An antibody Fv against a gamma-butyrobetaine hydroxylase-like domain

The starting design is an antibody Fv that sits across helices, loops and strands of its target, a gamma-butyrobetaine hydroxylase-like N-terminal domain-containing protein from the Terrabacteria group. Nothing here has been measured: the structures and all effects on binding are computed predictions.

Target sequence: MEVTWEDGARSTYSGEQLRWACPCAECRGEAGIPGRLARVKTLNDAEVRIRDVTLVGQYALQIAFESGHATGIYTFSFLRHLV

Starting design: VH: EVKLEESGGGLVQPGGSMKLSCAASGFDYEVPYMDWVRQSPEKGLEWVAEIFKSRKVIAIHYAESVKGRFTVSRDDSKSSVYLQMNSLRAEDTGIYYCSGNNFSYWGQGTLVTVSA VL: QVVLTQSPGIMSASPGEKVTITCSASSSVLKMYWFQQKPGTSPKLWIYSTSKLVSGVPARFRGSGSGTSYSLTISRMEAEDAATYYCQQRLFYPRTFGGGTKLEIK

Predicted structure:
Amino acid sequence: MEVTWEDGARSTYSGEQLRWACPCAECRGEAGIPGRLARVKTLNDAEVRIRDVTLVGQYALQIAFESGHATGIYTFSFLRHLV
Amino acid sequence: EVKLEESGGGLVQPGGSMKLSCAASGFDYEVPYMDWVRQSPEKGLEWVAEIFKSRKVIAIHYAESVKGRFTVSRDDSKSSVYLQMNSLRAEDTGIYYCSGNNFSYWGQGTLVTVSA
Amino acid sequence: QVVLTQSPGIMSASPGEKVTITCSASSSVLKMYWFQQKPGTSPKLWIYSTSKLVSGVPARFRGSGSGTSYSLTISRMEAEDAATYYCQQRLFYPRTFGGGTKLEIK
């Protein structure tokens, strides 16, 4: 996935990078509950293959993976600061 | 039992520097989000910085009021998070909290006073 | 940045009264989080993901809302509920908190 920002900068994201960085409550954990990926060491091909990318309002992308995981809402600020 | 403990606060003059530490224990899993939040009577609770890490993926964000002056870092081998604060100002005065697991755990806080 | 406005700033309630604290966001935030803080202690996450209670939080607490309007409700006030309550959004950077609502027991 490639994003060109308003200042002309470009960012490239692999499906694996985006899956590990998934910001959804299930993946990140909260309220004393570990995230789904907290104890996972590897991801299979379906879990890292992007199926679809959908614009959410004017502030984020929803990214769906071939595994069926689609609950991640990636704000542009979050994406801009990923390394 | 999860425990976060801040240290390194104290009195410092404007323009000075200070480094805060947060020691984490009791996590038997990866914690992607670690945050610094400060509290003062004038501004209430104010988010300061966040370091996100999941495997090798890292994202760091700062409040605009501290950007360029503060640096957050983490050392997973020491289970610690740090906040390097430079060019300190009076408005940076407050209690600084370390928070983990998306604001689910908080330390006791460490007082930072910036006064001439 | 997203500004969170809590109402009321201060209120008192007798034991057994229903209490409602509101949090209004300057733009839509999808989910709201609530913290309880007592004097001399750090904030505690109290309600997460708008309506889910943190383990150990009494069932008399309820969170609700969507879009820009959220609330925390205590069905029957108890003395131990006296504290300051903060709302928080964490969809956008910077993460922002409301100004707090100080809840006192009569």

Binder residues carry HC or LC for the heavy or light chain, and all others belong to the target. Numbering runs sequentially along each chain, not by an antibody scheme.

Both chains meet the target stretch from Arg28 to Gly32. In CDR-H3, HC Asn101, HC Asn102 and HC Ser104 hydrogen-bond to its backbone, while LC Tyr33 bonds to Arg28 and Glu30. CDR-H2 lies against Trp20, Ala21 and the target's C-terminal end, CDR-H1 reaches Pro34, Ala38 and Arg39, and CDR-L3 rests on Tyr59 and Phe78. Each round mutates the incumbent, the best design so far.

Round 1 makes LC Phe92Ser, and the predicted effect is strongly negative. The phenylalanine in CDR-L3 lies against target Tyr59, and with serine there the complex cannot be placed reliably. A small hydroxyl side chain presumably cannot replace that ring-to-ring packing. The starting design remains the incumbent.

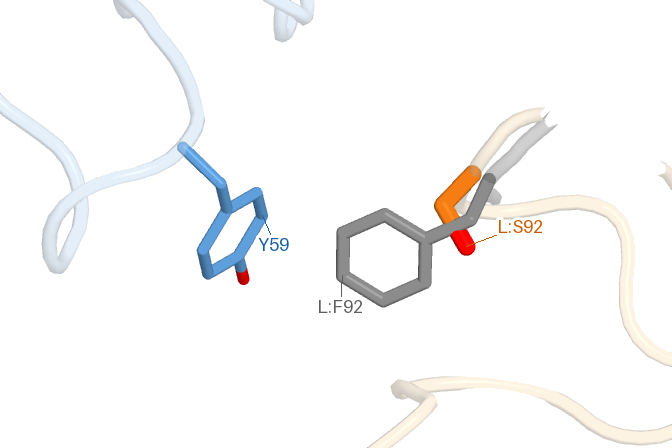
LC Phe92Ser beside target Tyr59, with the old side chain gray, the new one orange and the target blue. These views use one predicted model apiece and draw its polar contacts as dashes; some don't hold up in repeat predictions, and the text doesn't count them.

Round 2 pairs HC Asn101His with LC Tyr93Asn, for a strongly negative predicted effect. HC Asn101 touches Glu30 and bonds to the Gly32 backbone, while LC Tyr93 leans on Phe78. The mutant has no dependable pose, so the fault could lie with a rigid ring in CDR-H3, the loss of aromatic surface in CDR-L3, or both.

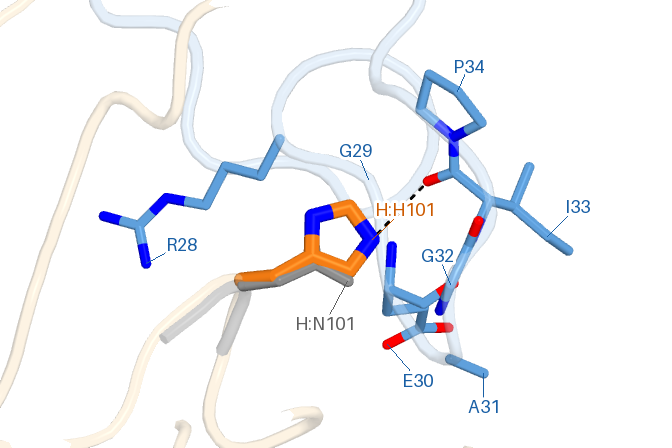
HC Asn101His with target residues Arg28 through Pro34.

In round 3, HC Tyr29Phe and HC Asn101Gln have a negative predicted effect. Without its hydroxyl, the CDR-H1 ring keeps Pro34 and Ala38 but loses Arg39. The glutamine leaves Glu30, lies against Gly32 and bonds to the backbone of Ile33 instead. HC Ser104 and HC Tyr105 gain bonds to the Gly32 backbone and LC Ser49 to Glu30, but HC Asn102 loses its bond to Gly29 and LC Arg90 its salt bridge to Glu30. The exchange seems unprofitable, though neither mutation can be singled out.

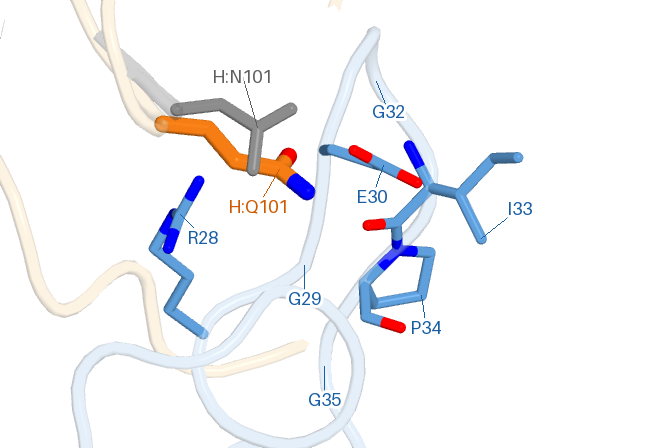
HC Asn101Gln with target residues including Glu30, Gly32 and Ile33.

Round 4 puts HC Arg55Leu and HC Ala59Phe into CDR-H2, and the predicted effect is negative by a wide margin. The arginine lies along Trp20 and bonds to the Lys41 backbone, which a leucine side chain cannot do. The alanine sits against His81 and Leu82, where a phenyl ring may not fit. No credible pose emerges to test either explanation.

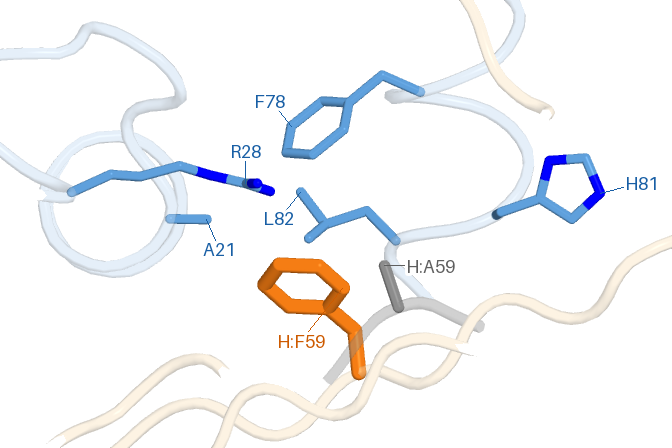
HC Ala59Phe with target Ala21, Arg28, Phe78, His81 and Leu82.

HC Asp28Leu and LC Arg90Met follow in round 5, with a strongly negative predicted effect. The aspartate forms a salt bridge with target Arg39. The arginine forms one with Glu30, although it also lies near the like charge of Arg28. Nonpolar replacements forfeit both bridges, which may be why the complex has no settled arrangement.

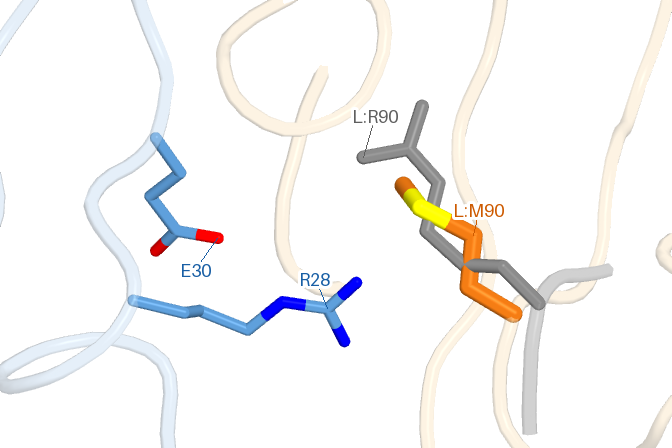
LC Arg90Met with target Arg28 and Glu30.

Round 6 combines HC Tyr29Phe with HC Arg55Lys. The predicted effect is strongly negative, and the pose is uncertain. Lysine keeps the charge but lacks the flat guanidinium group, which may suit both Trp20 and the Lys41 backbone. Since HC Tyr29Phe still allows a pose in round 3, suspicion falls on the lysine, but it is not tested alone.

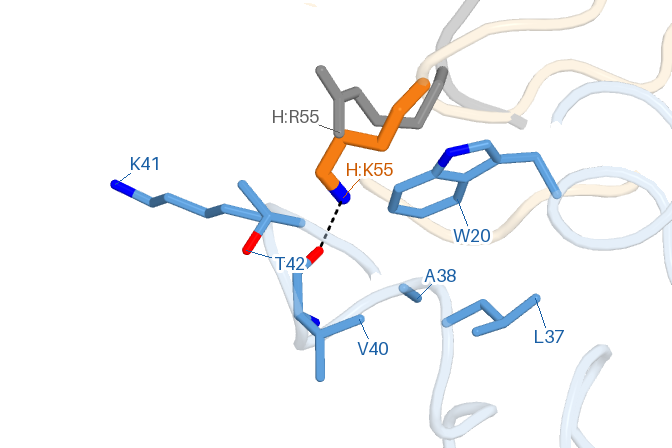
HC Arg55Lys with target residues including Trp20, Val40 and Lys41.

Round 7 tries LC Leu91Tyr and LC Phe92Tyr, and the predicted effect is large and negative. Both original side chains press on Tyr59, and the mutant cannot be positioned with confidence. Added bulk and hydroxyl groups may be hard to accommodate there. Together with round 1, this suggests that the patch prefers the nonpolar pair it already has.

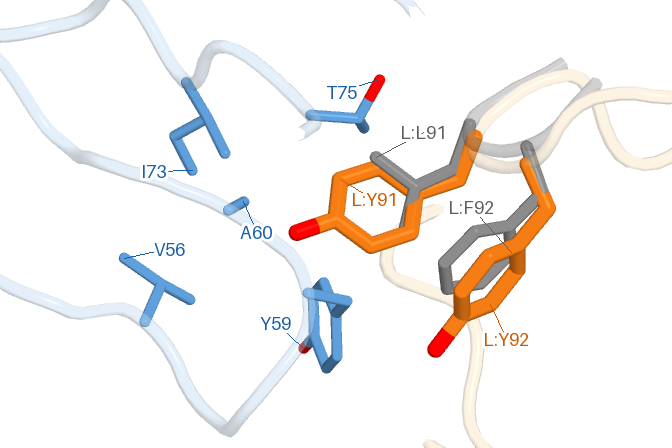
LC Leu91Tyr and LC Phe92Tyr with target Val56, Tyr59, Ala60, Ile73 and Thr75.

For HC Asn101Thr with HC Ser104Gly, in round 8, the predicted effect is negative. Threonine trades Glu30 for contact with Gly32 and Ile33, bonding to Gly32 main chain to main chain. Glycine loses the serine's bond to the Ala31 backbone and only grazes the loop. HC Asn102 and LC Tyr33 gain contacts nearby, but HC Phe52 leaves Phe78 and HC His61 loses its bonds to Ser77 and His81. The cost thus seems to extend to the C-terminal helix.

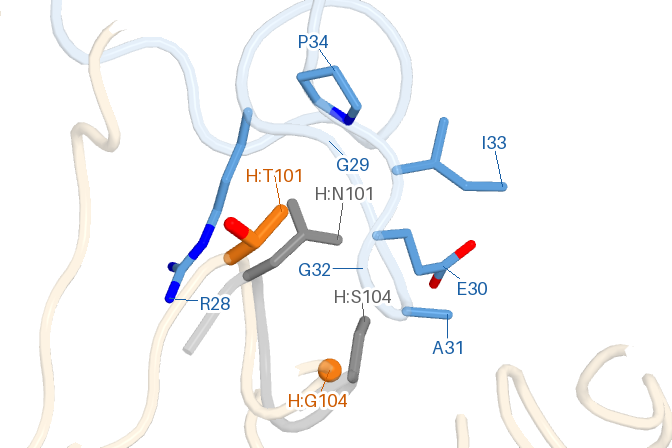
HC Asn101Thr and HC Ser104Gly with target residues Arg28 through Pro34.

Round 9 brings HC Arg55Lys together with HC Asn101Phe, to strongly negative predicted effect. A phenyl side chain cannot reproduce the asparagine's hydrogen bond to Gly32, and lysine again replaces the arginine on Trp20. With no trustworthy pose, either remains a plausible cause.

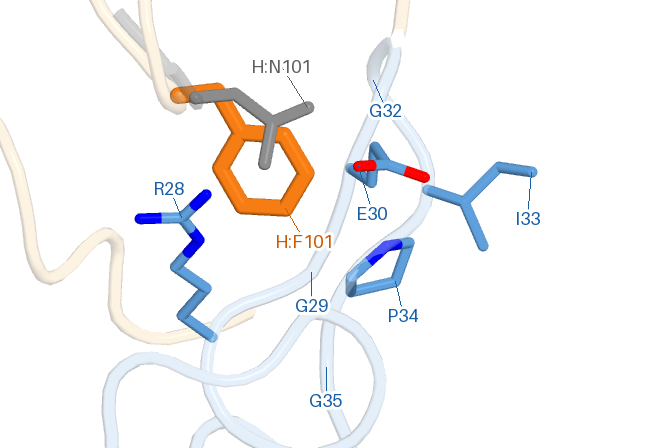
HC Asn101Phe with target residues including Gly29, Glu30, Gly32 and Ile33.

Round 10 makes HC Pro32Gly in CDR-H1, and the predicted effect is negative. Either residue merely brushes Arg28, so the differences lie elsewhere. HC Val31 gains Leu37 and Ala38, and HC Phe52 gains Arg28. Meanwhile HC Ile58 loses its main-chain bond to Val83, HC Ala59 its contact with Leu82, and HC His61 its bond to the Ser77 backbone. Proline may hold its loop in a shape that seats the rest of the heavy chain.

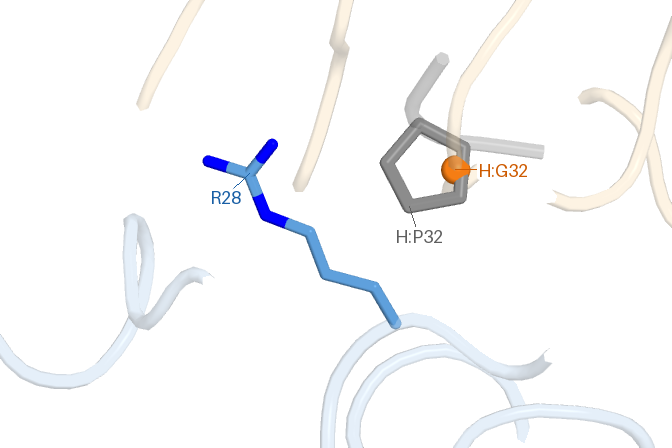
HC Pro32Gly with target Arg28.

With HC Ser54Gln in round 11, the predicted effect is about neutral. This CDR-H2 serine bonds to the Trp20 backbone, whereas the longer glutamine lies against Trp20 and bonds to the Leu37 backbone. HC Asn102 also gains a bond to the Arg28 backbone. It looks like an even trade, and the starting design is still the incumbent.

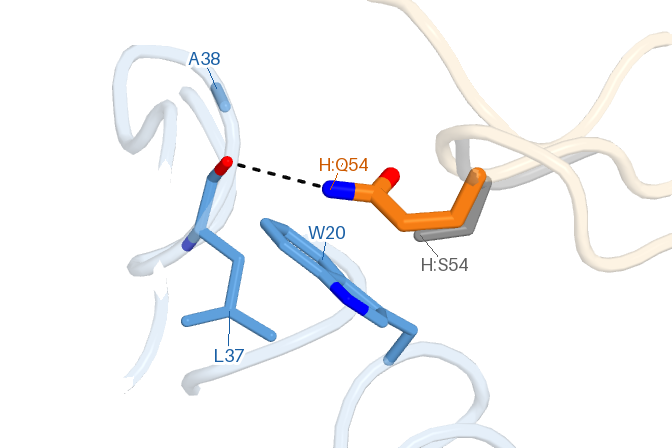
HC Ser54Gln with target Trp20, Leu37 and Ala38.

Round 12 makes HC Asn102Thr, and the predicted effect is positive. Like the asparagine, threonine rests on Arg28 and bonds to the Gly29 backbone, so its own contacts do not explain the gain. Next door, however, HC Asn101 adds bonds to the backbone of Ala31 and Ile33, and LC Tyr33 closes onto Glu30. The beta-branched residue may steady CDR-H3 against the target loop. This design becomes the incumbent.

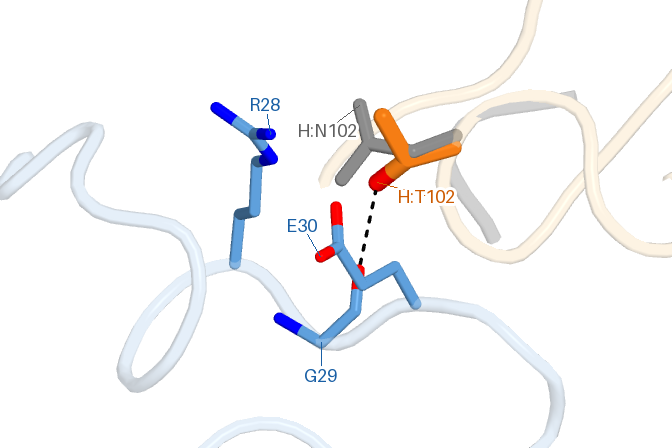
HC Asn102Thr with target Arg28, Gly29 and Glu30.

Round 13 adds HC Tyr105His and LC Val54Trp, whose predicted effect is strongly negative. The CDR-H3 tyrosine covers Gly32, while the CDR-L2 valine scarcely reaches Ala31. Histidine offers less surface and tryptophan could crowd the loop, but the mutant's placement is too uncertain to tell. Neither mutation is kept.

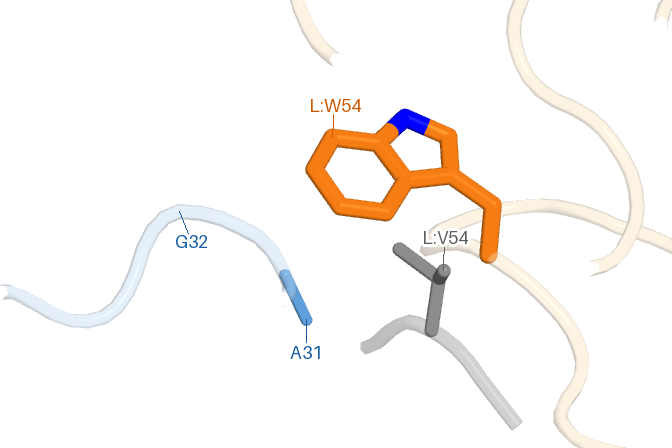
LC Val54Trp with target Ala31 and Gly32.

In round 14, HC Val57Leu and HC Asn101Gln have a positive predicted effect. The CDR-H2 leucine keeps Gln17 but gives up Leu82. The glutamine retains Glu30 and the bonds to the backbone of Ala31, Gly32 and Ile33, and adds contact with Gly29. Elsewhere HC His61 and LC Tyr93 lose their packing against Phe78, as LC Tyr33 does against Glu30, so the contacts explain the gain only partly.

The same glutamine belongs to a losing pair in round 3, where its partner differs and HC Thr102 is absent. Its value may depend on context, or the leucine may supply the benefit. Both mutations join HC Thr102 in the incumbent.

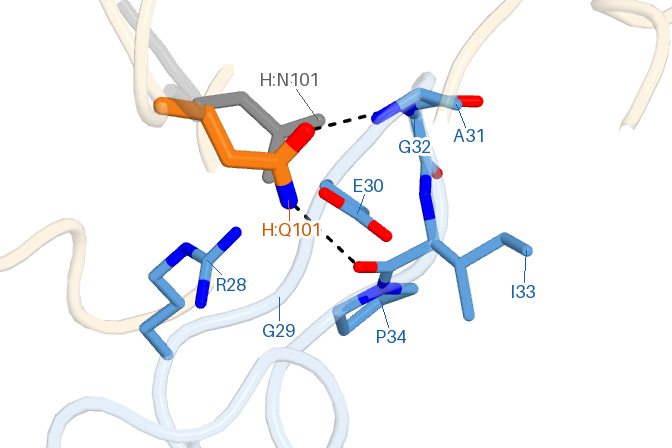
HC Asn101Gln with target residues Arg28 through Pro34.

Round 15 pairs HC Ser54Val with LC Arg90Gln, for a positive predicted effect. Valine swaps a bond to the Trp20 backbone for nonpolar contact with that residue. In the incumbent, LC Arg90 sits near Arg28 and no longer has its salt bridge to Glu30. Glutamine removes that like charge, lies against Arg28 and hydrogen-bonds to it, which the methionine of round 5 is poorly equipped to do.

LC Tyr33 and LC Ser49 gain contacts with target Glu30 and LC Leu91 reaches Thr75, while HC Glu30 loses a main-chain bond to Ala38. Relief of repulsion is an attractive explanation, but the valine's share cannot be separated. Both mutations are carried forward.

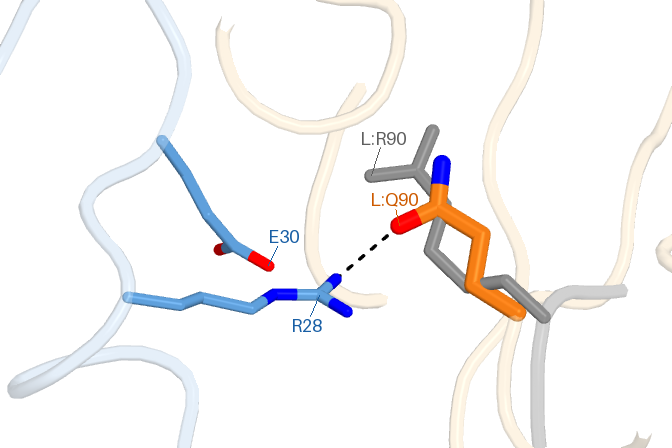
LC Arg90Gln with target Arg28 and Glu30.

Round 16 makes HC Phe52Lys, and the predicted effect is strongly negative. The CDR-H2 ring sits among Ala21, Phe78 and Leu82. Lysine still touches the first two and bonds to the Ala21 backbone, but misses Leu82. HC Ala59 also loses Phe78 and His81, and HC His61 a bond to Ser77, against gains for HC Thr102 at Gly29 and HC Ser104 at Ala31. Putting a charge in this nonpolar patch probably costs more than the new bonds repay, and the incumbent stands.

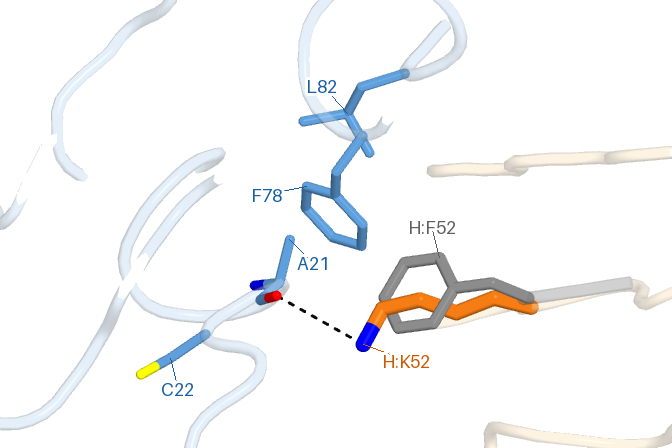
HC Phe52Lys with target Ala21, Cys22, Phe78 and Leu82.

The best design is therefore that of round 15, carrying HC Ser54Val, HC Val57Leu, HC Asn101Gln, HC Asn102Thr and LC Arg90Gln. Relative to the start, their combined predicted effect is strongly positive, and the interface is modelled with confidence.

Final design: VH: EVKLEESGGGLVQPGGSMKLSCAASGFDYEVPYMDWVRQSPEKGLEWVAEIFKVRKLIAIHYAESVKGRFTVSRDDSKSSVYLQMNSLRAEDTGIYYCSGQTFSYWGQGTLVTVSA VL: QVVLTQSPGIMSASPGEKVTITCSASSSVLKMYWFQQKPGTSPKLWIYSTSKLVSGVPARFRGSGSGTSYSLTISRMEAEDAATYYCQQQLFYPRTFGGGTKLEIK

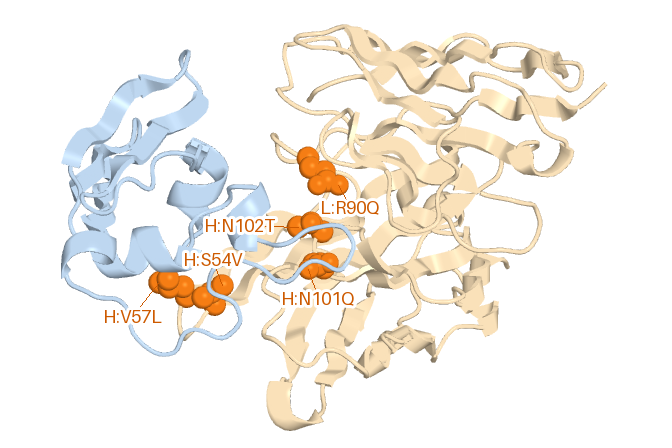
The whole final complex, with the target pale blue, the binder pale orange and the side chains that differ from the start as orange spheres.

The predictions favor a binder that meets the target's Gly29 to Ile33 loop with neutral polar side chains. HC Gln101 and HC Ser104 bond to its backbone, with HC Thr102 alongside on Arg28 and HC Tyr105 and LC Tyr48 covering the loop. Around Arg28 and Glu30 they favor uncharged hydrogen-bond partners, namely LC Gln90, LC Tyr33 and LC Ser49, although LC Arg95 still leaves a like charge near Arg28.

On the nonpolar surfaces, the preference is for HC Phe52 among Ala21, Phe78 and Leu82, a small HC Ala59 beside it, LC Leu91 and LC Phe92 on Tyr59, and LC Tyr93 on Phe78. HC position 54 is more permissive, with valine on Trp20 in the best design. That design also keeps HC Arg55 at Trp20 and Lys41, HC Asp28 paired with Arg39, and the hydrogen bonds from HC Ile58 and HC His61 to the C-terminal end.

The clearest things to avoid, each tested alone, are lysine at HC 52, serine at LC 92 and glycine in place of HC Pro32. On the weaker evidence of paired mutations, the predictions also disfavor rings at HC 101, bulky residues at HC 59 or LC 54, tyrosines at LC 91 and LC 92, and replacing HC Arg55 or HC Asp28.